The binder covers a surface of a CBS domain-containing protein made of short strands and the loops and helices around them. Hydrophobic side chains lie along this surface, interspersed with polar and charged ones.

Target sequence: MKLRDFLKIKSQTLITIGPKETVSAAIQKLVDNNIGALPVCNEEGTLLGIVSERDLLKECFQHCSAVGITKVQDVMTKHVAMGFPEDDLDYVVSVMKQKRIRHLPIVVDQKVKGIVSIRDIVDIQLEETKAQIRYIGLLPRRTGIEKRRLV

Starting binder, a 66-residue minibinder: QPRRRGVEVVLEERDENGEPREVVYNYDPEFDMVARYDRPPNGKGREMQLIPVEDAPPEVRRAIAQ

The binder's fourth strand runs along the target, with R46, M48 and L50 making backbone hydrogen bonds to target M82, V80 and K78, respectively. Its second and third strands and nearby loops add further contacts.

All structures and binding outcomes here are computed predictions, not measurements. Each mutant is made from the template, meaning the best binder so far, and is compared with it. Mutations are always in the binder, and target residues are identified as such.

## Mutant 1: R46->K

In mutant R46->K, predicted binding to the target is diminished. Besides pairing its backbone with target M82, R46 rests against target F84 and forms a salt bridge with target D87. The lysine mutant cannot be placed reliably, which suggests that a positive charge alone is not enough here. The template keeps R46.

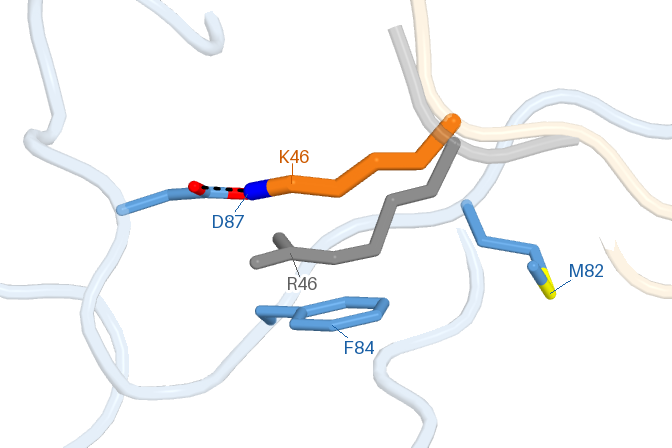
R46->K, with the old side chain in gray, the new one in orange, and target M82, F84 and D87 in blue. Throughout, dashed lines are the polar contacts of just the one model drawn; the description keeps to bonds found in a majority of the models.

## Mutant 2: R4->D + E47->V

The R4->D + E47->V mutant's affinity is estimated to be far lower than the template's. R4, in a loop, has no lasting contact, whereas E47, on the fourth strand, packs and hydrogen bonds with target H79 and pairs with the charge of target K99. No dependable complex emerges. Valine's inability to make those polar bonds is the likelier cause, though the two mutations are not separated here. Both are dropped.

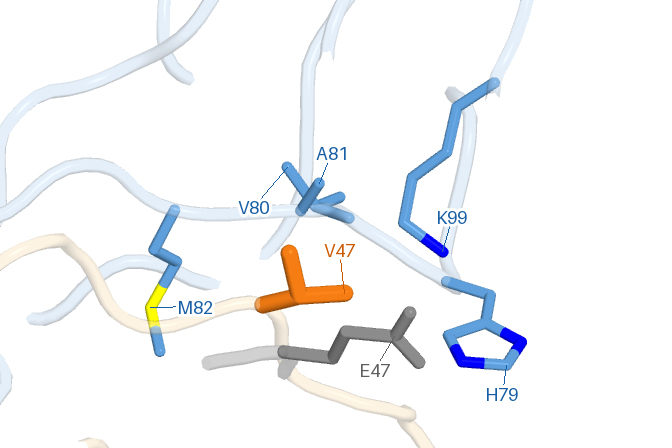
E47->V laid onto the template's pose, with target H79, V80, A81, M82 and K99.

## Mutant 3: R46->E

Modeling suggests that R46->E loosens binding relative to the template. The mutant's position on the target is uncertain, but in the original arrangement glutamate would face target D87, plausibly turning an attraction into a repulsion. Arginine stays.

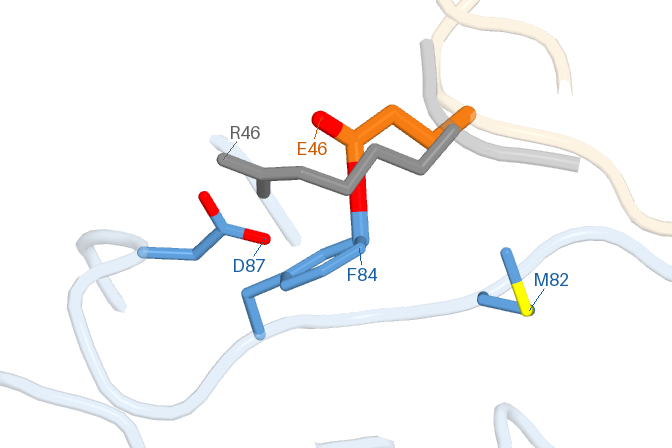
R46->E beside target M82, F84 and D87.

## Mutant 4: R46->W

With R46->W, the binder's predicted hold on the target is essentially unchanged. Tryptophan gives up the salt bridge to target D87 but retains the backbone bond to target M82 and the packing against target F84. Arginine and tryptophan both end in a flat group, which lysine and glutamate cannot match in size, so a broad face may matter more than charge. The template stays as it is.

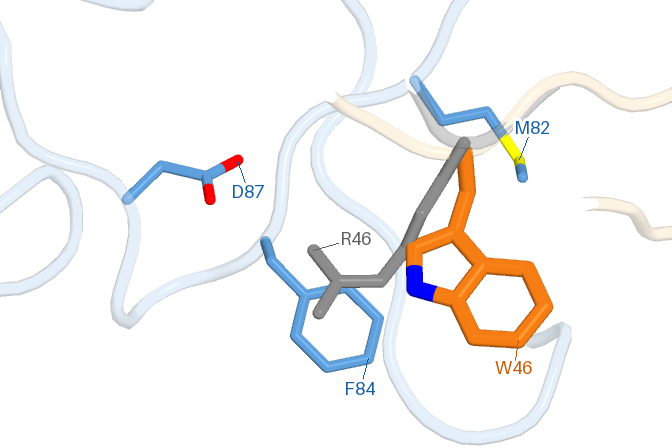
R46->W with target M82, F84 and D87.

## Mutant 5: Y37->E + K44->G

Binding after Y37->E + K44->G is predicted to be worse than the template's. Y37, on the third strand, hydrogen bonds to the backbone of target L47 and lies against target M82 and Q110, while loop residue K44 leans on target Y91. The mutant has no well-defined binding mode. Both mutations remove packing surface, so either could be responsible, and neither is kept.

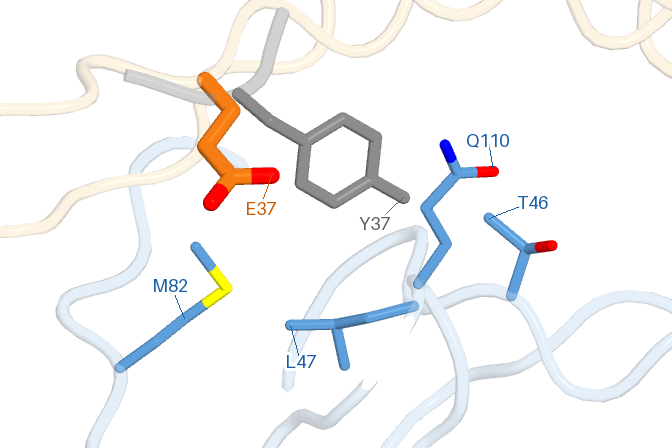
Y37->E among target T46, L47, M82 and Q110.

## Mutant 6: N26->H + F31->W

If we introduce N26->H + F31->W, we see looser predicted binding. N26, on the second strand, only grazes target T46, but loop residue F31 nestles among target P19, L48, Q73 and M76. Tryptophan may be too bulky for that site, although with two mutations and no trustworthy complex this remains a guess. We discard the pair.

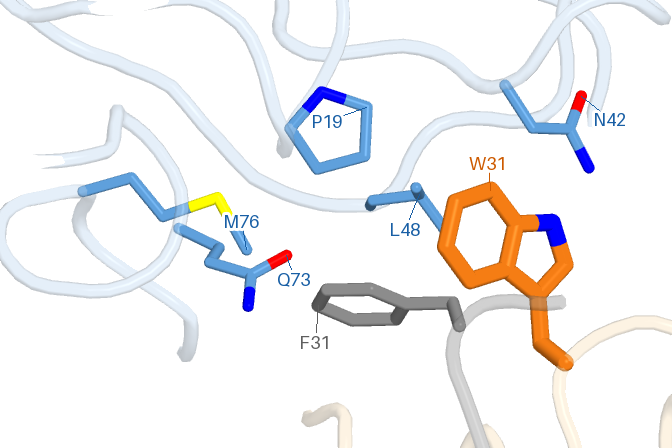
F31->W near target P19, N42, L48, Q73 and M76.

## Mutant 7: R46->I

Mutant R46->I has diminished binding in the prediction, and its contacts cannot be assigned with confidence. Isoleucine offers neither a charge for target D87 nor a flat face for target F84. Since tryptophan is tolerated, we infer that shape counts for more than hydrophobicity alone. R46 remains.

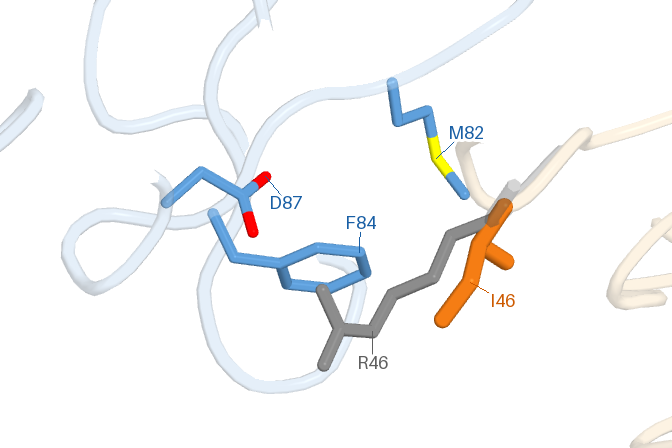
R46->I next to target M82, F84 and D87.

## Mutant 8: E47->L

The affinity of the E47->L mutant is estimated to be far below the template's, and the model finds no convincing fit. Leucine can form neither the hydrogen bond to target H79 nor the salt bridge to target K99. This single mutation isolates position 47 and supports the idea that losing glutamate also hurts mutant 2. We keep E47.

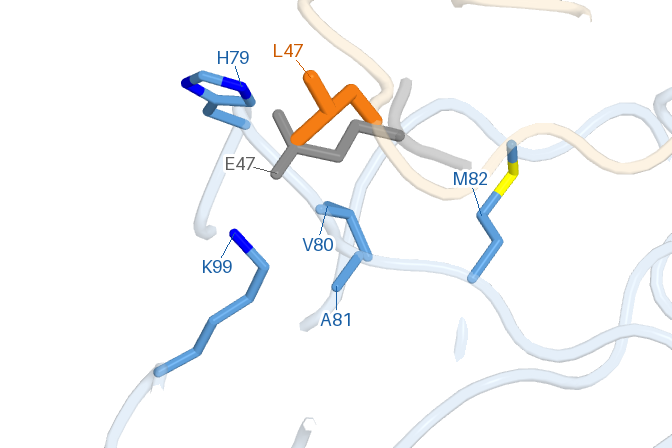
E47->L superimposed on the template's pose, with target H79, V80, A81, M82 and K99.

## Mutant 9: E8->R + K44->R

The modeled complex suggests that E8->R + K44->R tightens binding. On the first strand, E8 hardly reaches target Q110, whereas the longer arginine hydrogen bonds to it. R44 packs against target Y91, as the lysine does in the template. The new hydrogen bond is a plausible source of the gain, but we cannot divide the credit between the two. This mutant becomes the template.

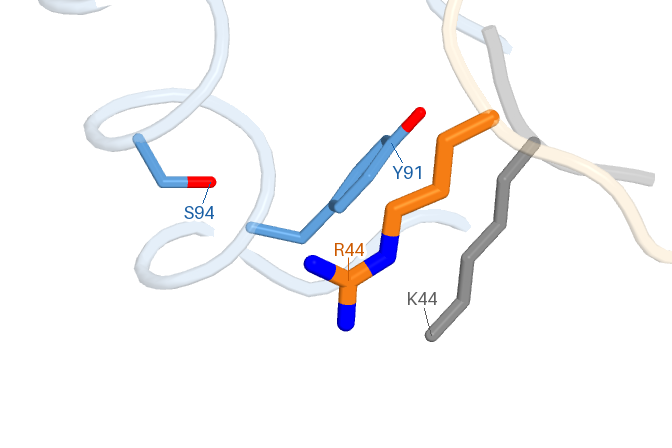
K44->R beside target Y91 and S94.

## Mutant 10: R46->Y + E47->L

With R46->Y + E47->L, the computed hold on the target loosens. Y46 preserves the backbone bond to target M82 and packs against target M82 and F84, and the binder's new L47 touches target A81. However, the salt bridges to target D87 and K99 are both gone, and the added packing apparently does not make up for the loss. Neither mutation is carried forward.

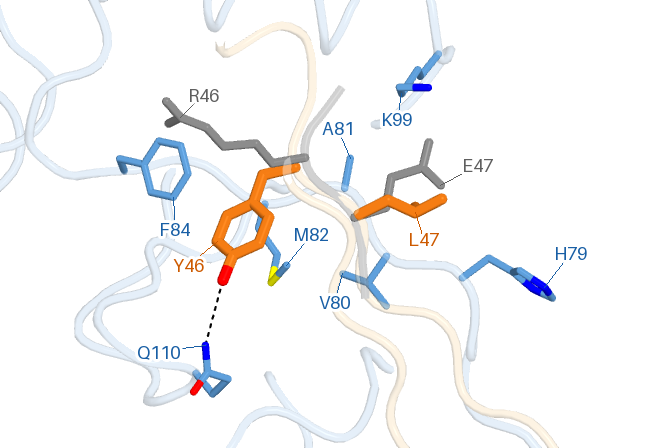
R46->Y + E47->L with target residues including A81, M82, F84 and K99.

## Mutant 11: M48->N + L50->E

Predicted binding after M48->N + L50->E is far worse than the template's. These fourth-strand residues cover a largely hydrophobic patch, with M48 on target L47, L48, V80 and M82, and L50 on target L48 and K78. The mutant finds no reliable seat, probably because polar groups are costly to bury against such a surface. Both mutations are set aside.

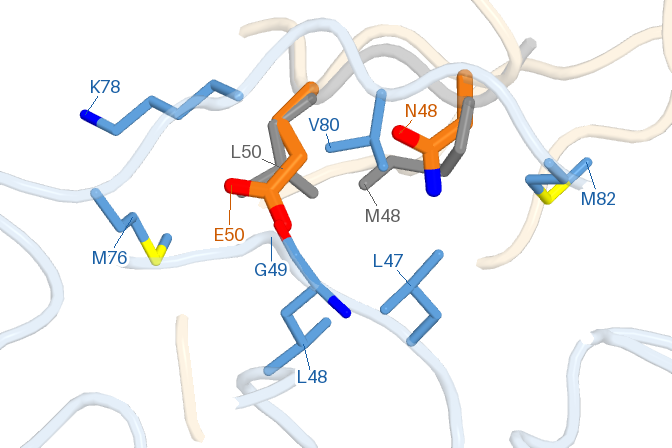
M48->N + L50->E laid onto the template's pose, near target L47, L48, K78, V80 and M82.

## Mutant 12: E47->S + M48->Q

If we introduce E47->S + M48->Q, we can expect much looser binding. The bound arrangement is unresolved, but serine has no charge to offer target K99, and glutamine would bring a polar amide to the hydrophobic patch that methionine covers. Either could account for the loss. The template is unchanged.

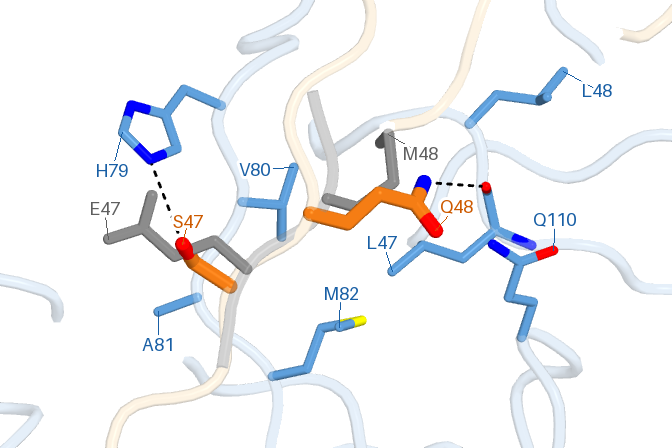
E47->S + M48->Q with target residues including L47, L48, H79, V80 and M82.

## Mutant 13: G45->Y + M48->F

In mutant G45->Y + M48->F, computed binding is diminished. F48 keeps methionine's packing partners and its backbone bond to target V80. In the loop, Y45 loses glycine's backbone hydrogen bond to target Y91 and only brushes target M82 and F84.

Other contacts shift too. R44 gains packing with target F84 and a salt bridge to target E86, but Y37 loses its bond to target L47, and E30 comes near the like charge of target E43. Replacing glycine may reshape the loop, though the bulkier F48 could also contribute. We keep neither.

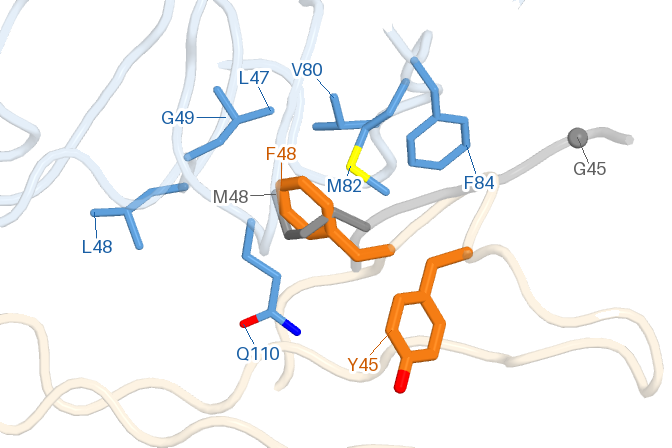
G45->Y + M48->F near target L47, L48, V80, M82 and F84.

## Mutant 14: M48->L

The M48->L mutant's affinity is estimated to be far lower than the template's. Leucine is hydrophobic and close to methionine in size, yet no credible complex results, so there are no new contacts to explain the drop. Perhaps the patch formed by target L47, L48, V80 and M82 accommodates a flexible chain, or even a flat ring, more easily than leucine's forked end. M48 stays.

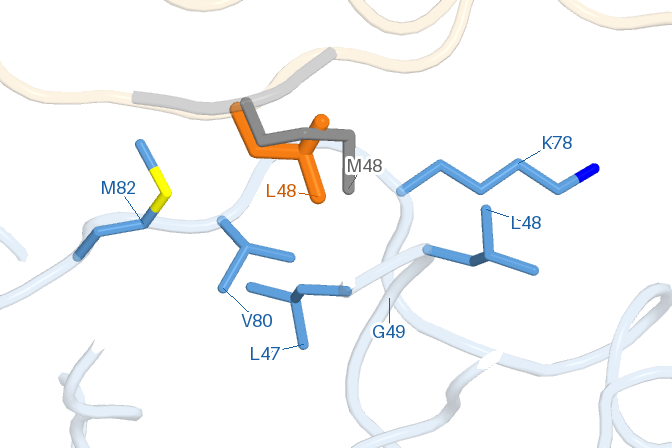
M48->L among target L47, L48, G49, K78, V80 and M82.

## Mutant 15: N26->P

The modeled complex suggests that N26->P leaves binding about the same. Asparagine skims target T46, and proline has similarly faint contact with target T46 and Q110. Elsewhere, binder M33 now meets target K78 and Y37 meets target T46, with no clear net benefit. Proline often disrupts a strand but seems tolerated here. The template retains N26.

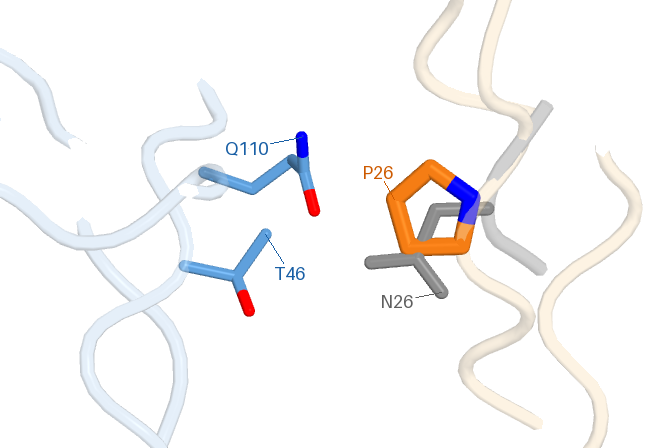
N26->P beside target T46 and Q110.

## Mutant 16: Y37->L

With Y37->L, the binder's modeled hold loosens. Leucine still contacts target M82 and Q110 but cannot hydrogen bond to the backbone of target L47. Meanwhile N26 gains a hydrogen bond to target Q110, E47 packs against target K99, and E30 approaches the negative charge of target E43. The loss could reflect the missing hydroxyl or the missing ring, and this mutant cannot tell us which. It is not kept.

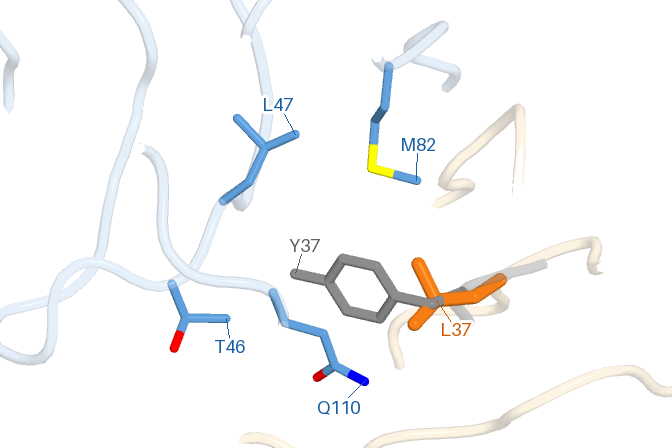
Y37->L with target T46, L47, M82 and Q110.

## Mutant 17: Y37->F

Binding after Y37->F is predicted to be better than the template's. Phenylalanine also gives up the hydrogen bond, but it packs against target T46 and L47 as well as target M82 and Q110. The hydroxyl therefore appears dispensable, and the comparison with leucine points to the aromatic ring as the useful feature. F37 joins R8 and R44 in the template.

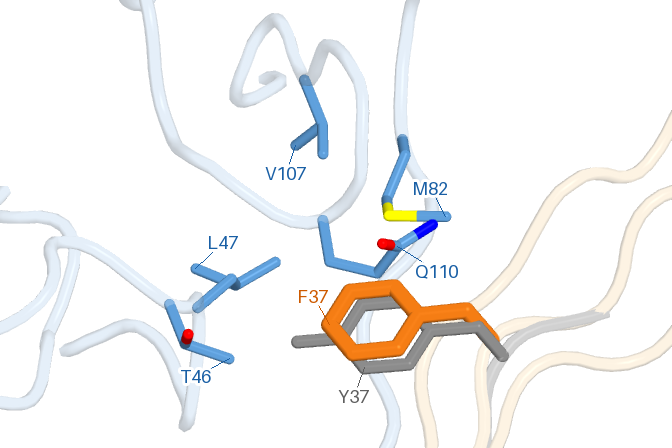
Y37->F among target T46, L47, M82, V107 and Q110.

## Mutant 18: D38->F

If we introduce D38->F, the prediction is tighter binding. D38, on the third strand, makes no consistent contact with the target, and phenylalanine only just reaches target H79. So little contact does not explain the improvement. F38 is carried forward.

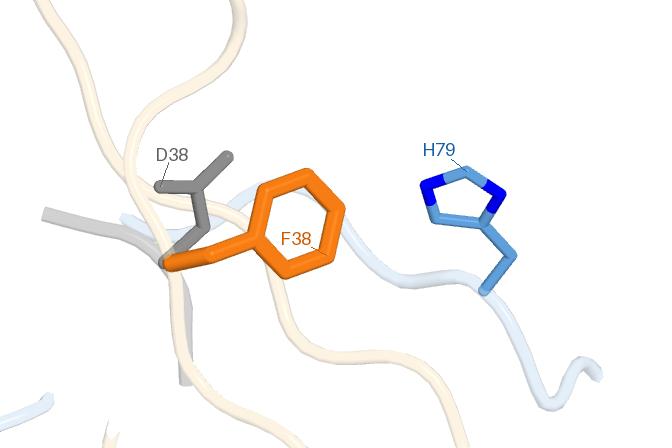
D38->F near target H79.

## Mutant 19: D28->T + F31->I

In mutant D28->T + F31->I, predicted binding is enhanced. On the second strand, T28 keeps aspartate's hydrogen bond and packing with target N42 and adds contact with target L48, which suits a side chain bearing both a hydroxyl and a methyl. I31 stays against target P19 and Q73, leaves target L48 and M76, and picks up target K20. The mutations may complement each other, with threonine taking over at target L48, but neither is tested alone. Both enter the template.

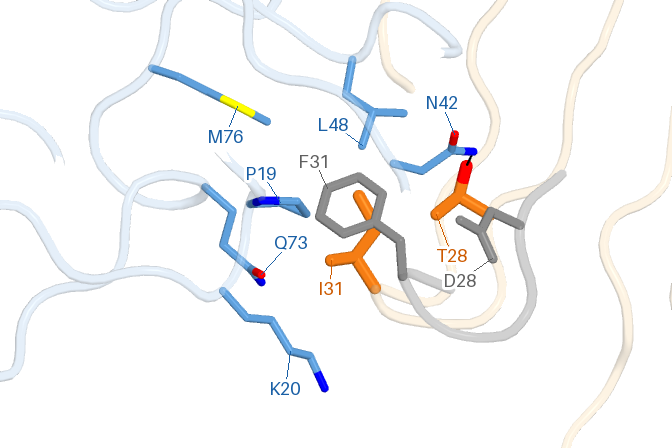
D28->T + F31->I with target P19, K20, N42, L48, Q73 and M76.

## What this target wants from a binder

The best design carries E8->R + D28->T + F31->I + Y37->F + D38->F + K44->R. It is predicted to bind far better than the starting binder, and its interface is modeled with confidence.

Final sequence: QPRRRGVRVVLEERDENGEPREVVYNYTPEIDMVARFFRPPNGRGREMQLIPVEDAPPEVRRAIAQ

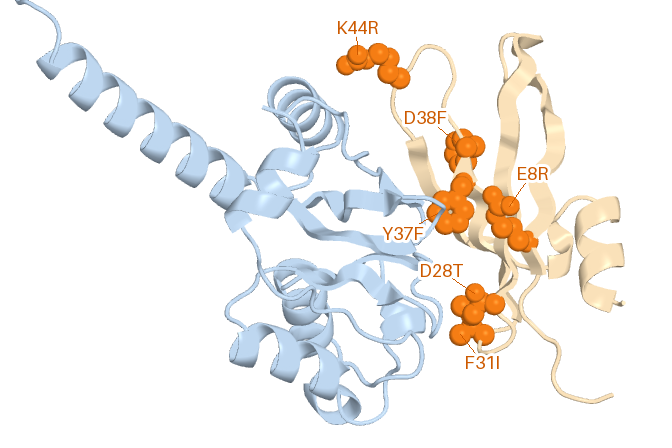
The whole final complex, with the target in pale blue, the binder in pale orange, and side chains that differ from the start as orange spheres.

The predictions favor a binder strand that pairs its backbone with target K78, V80 and M82. On that strand they favor glutamate at 47, facing target H79 and K99, and methionine at 48, on the hydrophobic patch. Position 46 does best with a broad, flat group, either arginine or tryptophan. Its salt bridge seems optional and is absent from the final model. G45 and L50 are sensible to retain, though each is changed only alongside M48.

Around this strand, the predictions favor phenylalanine at 37 for aromatic packing and at 38 for reasons that remain unclear. Two further preferences are supported only as pairs: arginines at 8 and 44, reaching target Q110 and Y91, and T28 with I31, near target N42 and P19.

The predictions argue against lysine, glutamate or isoleucine at 46, an aliphatic residue at 47, and loss of the ring at 37. They also disfavor every mutant that replaces M48, where even the seemingly mild change to leucine carries a large computed cost.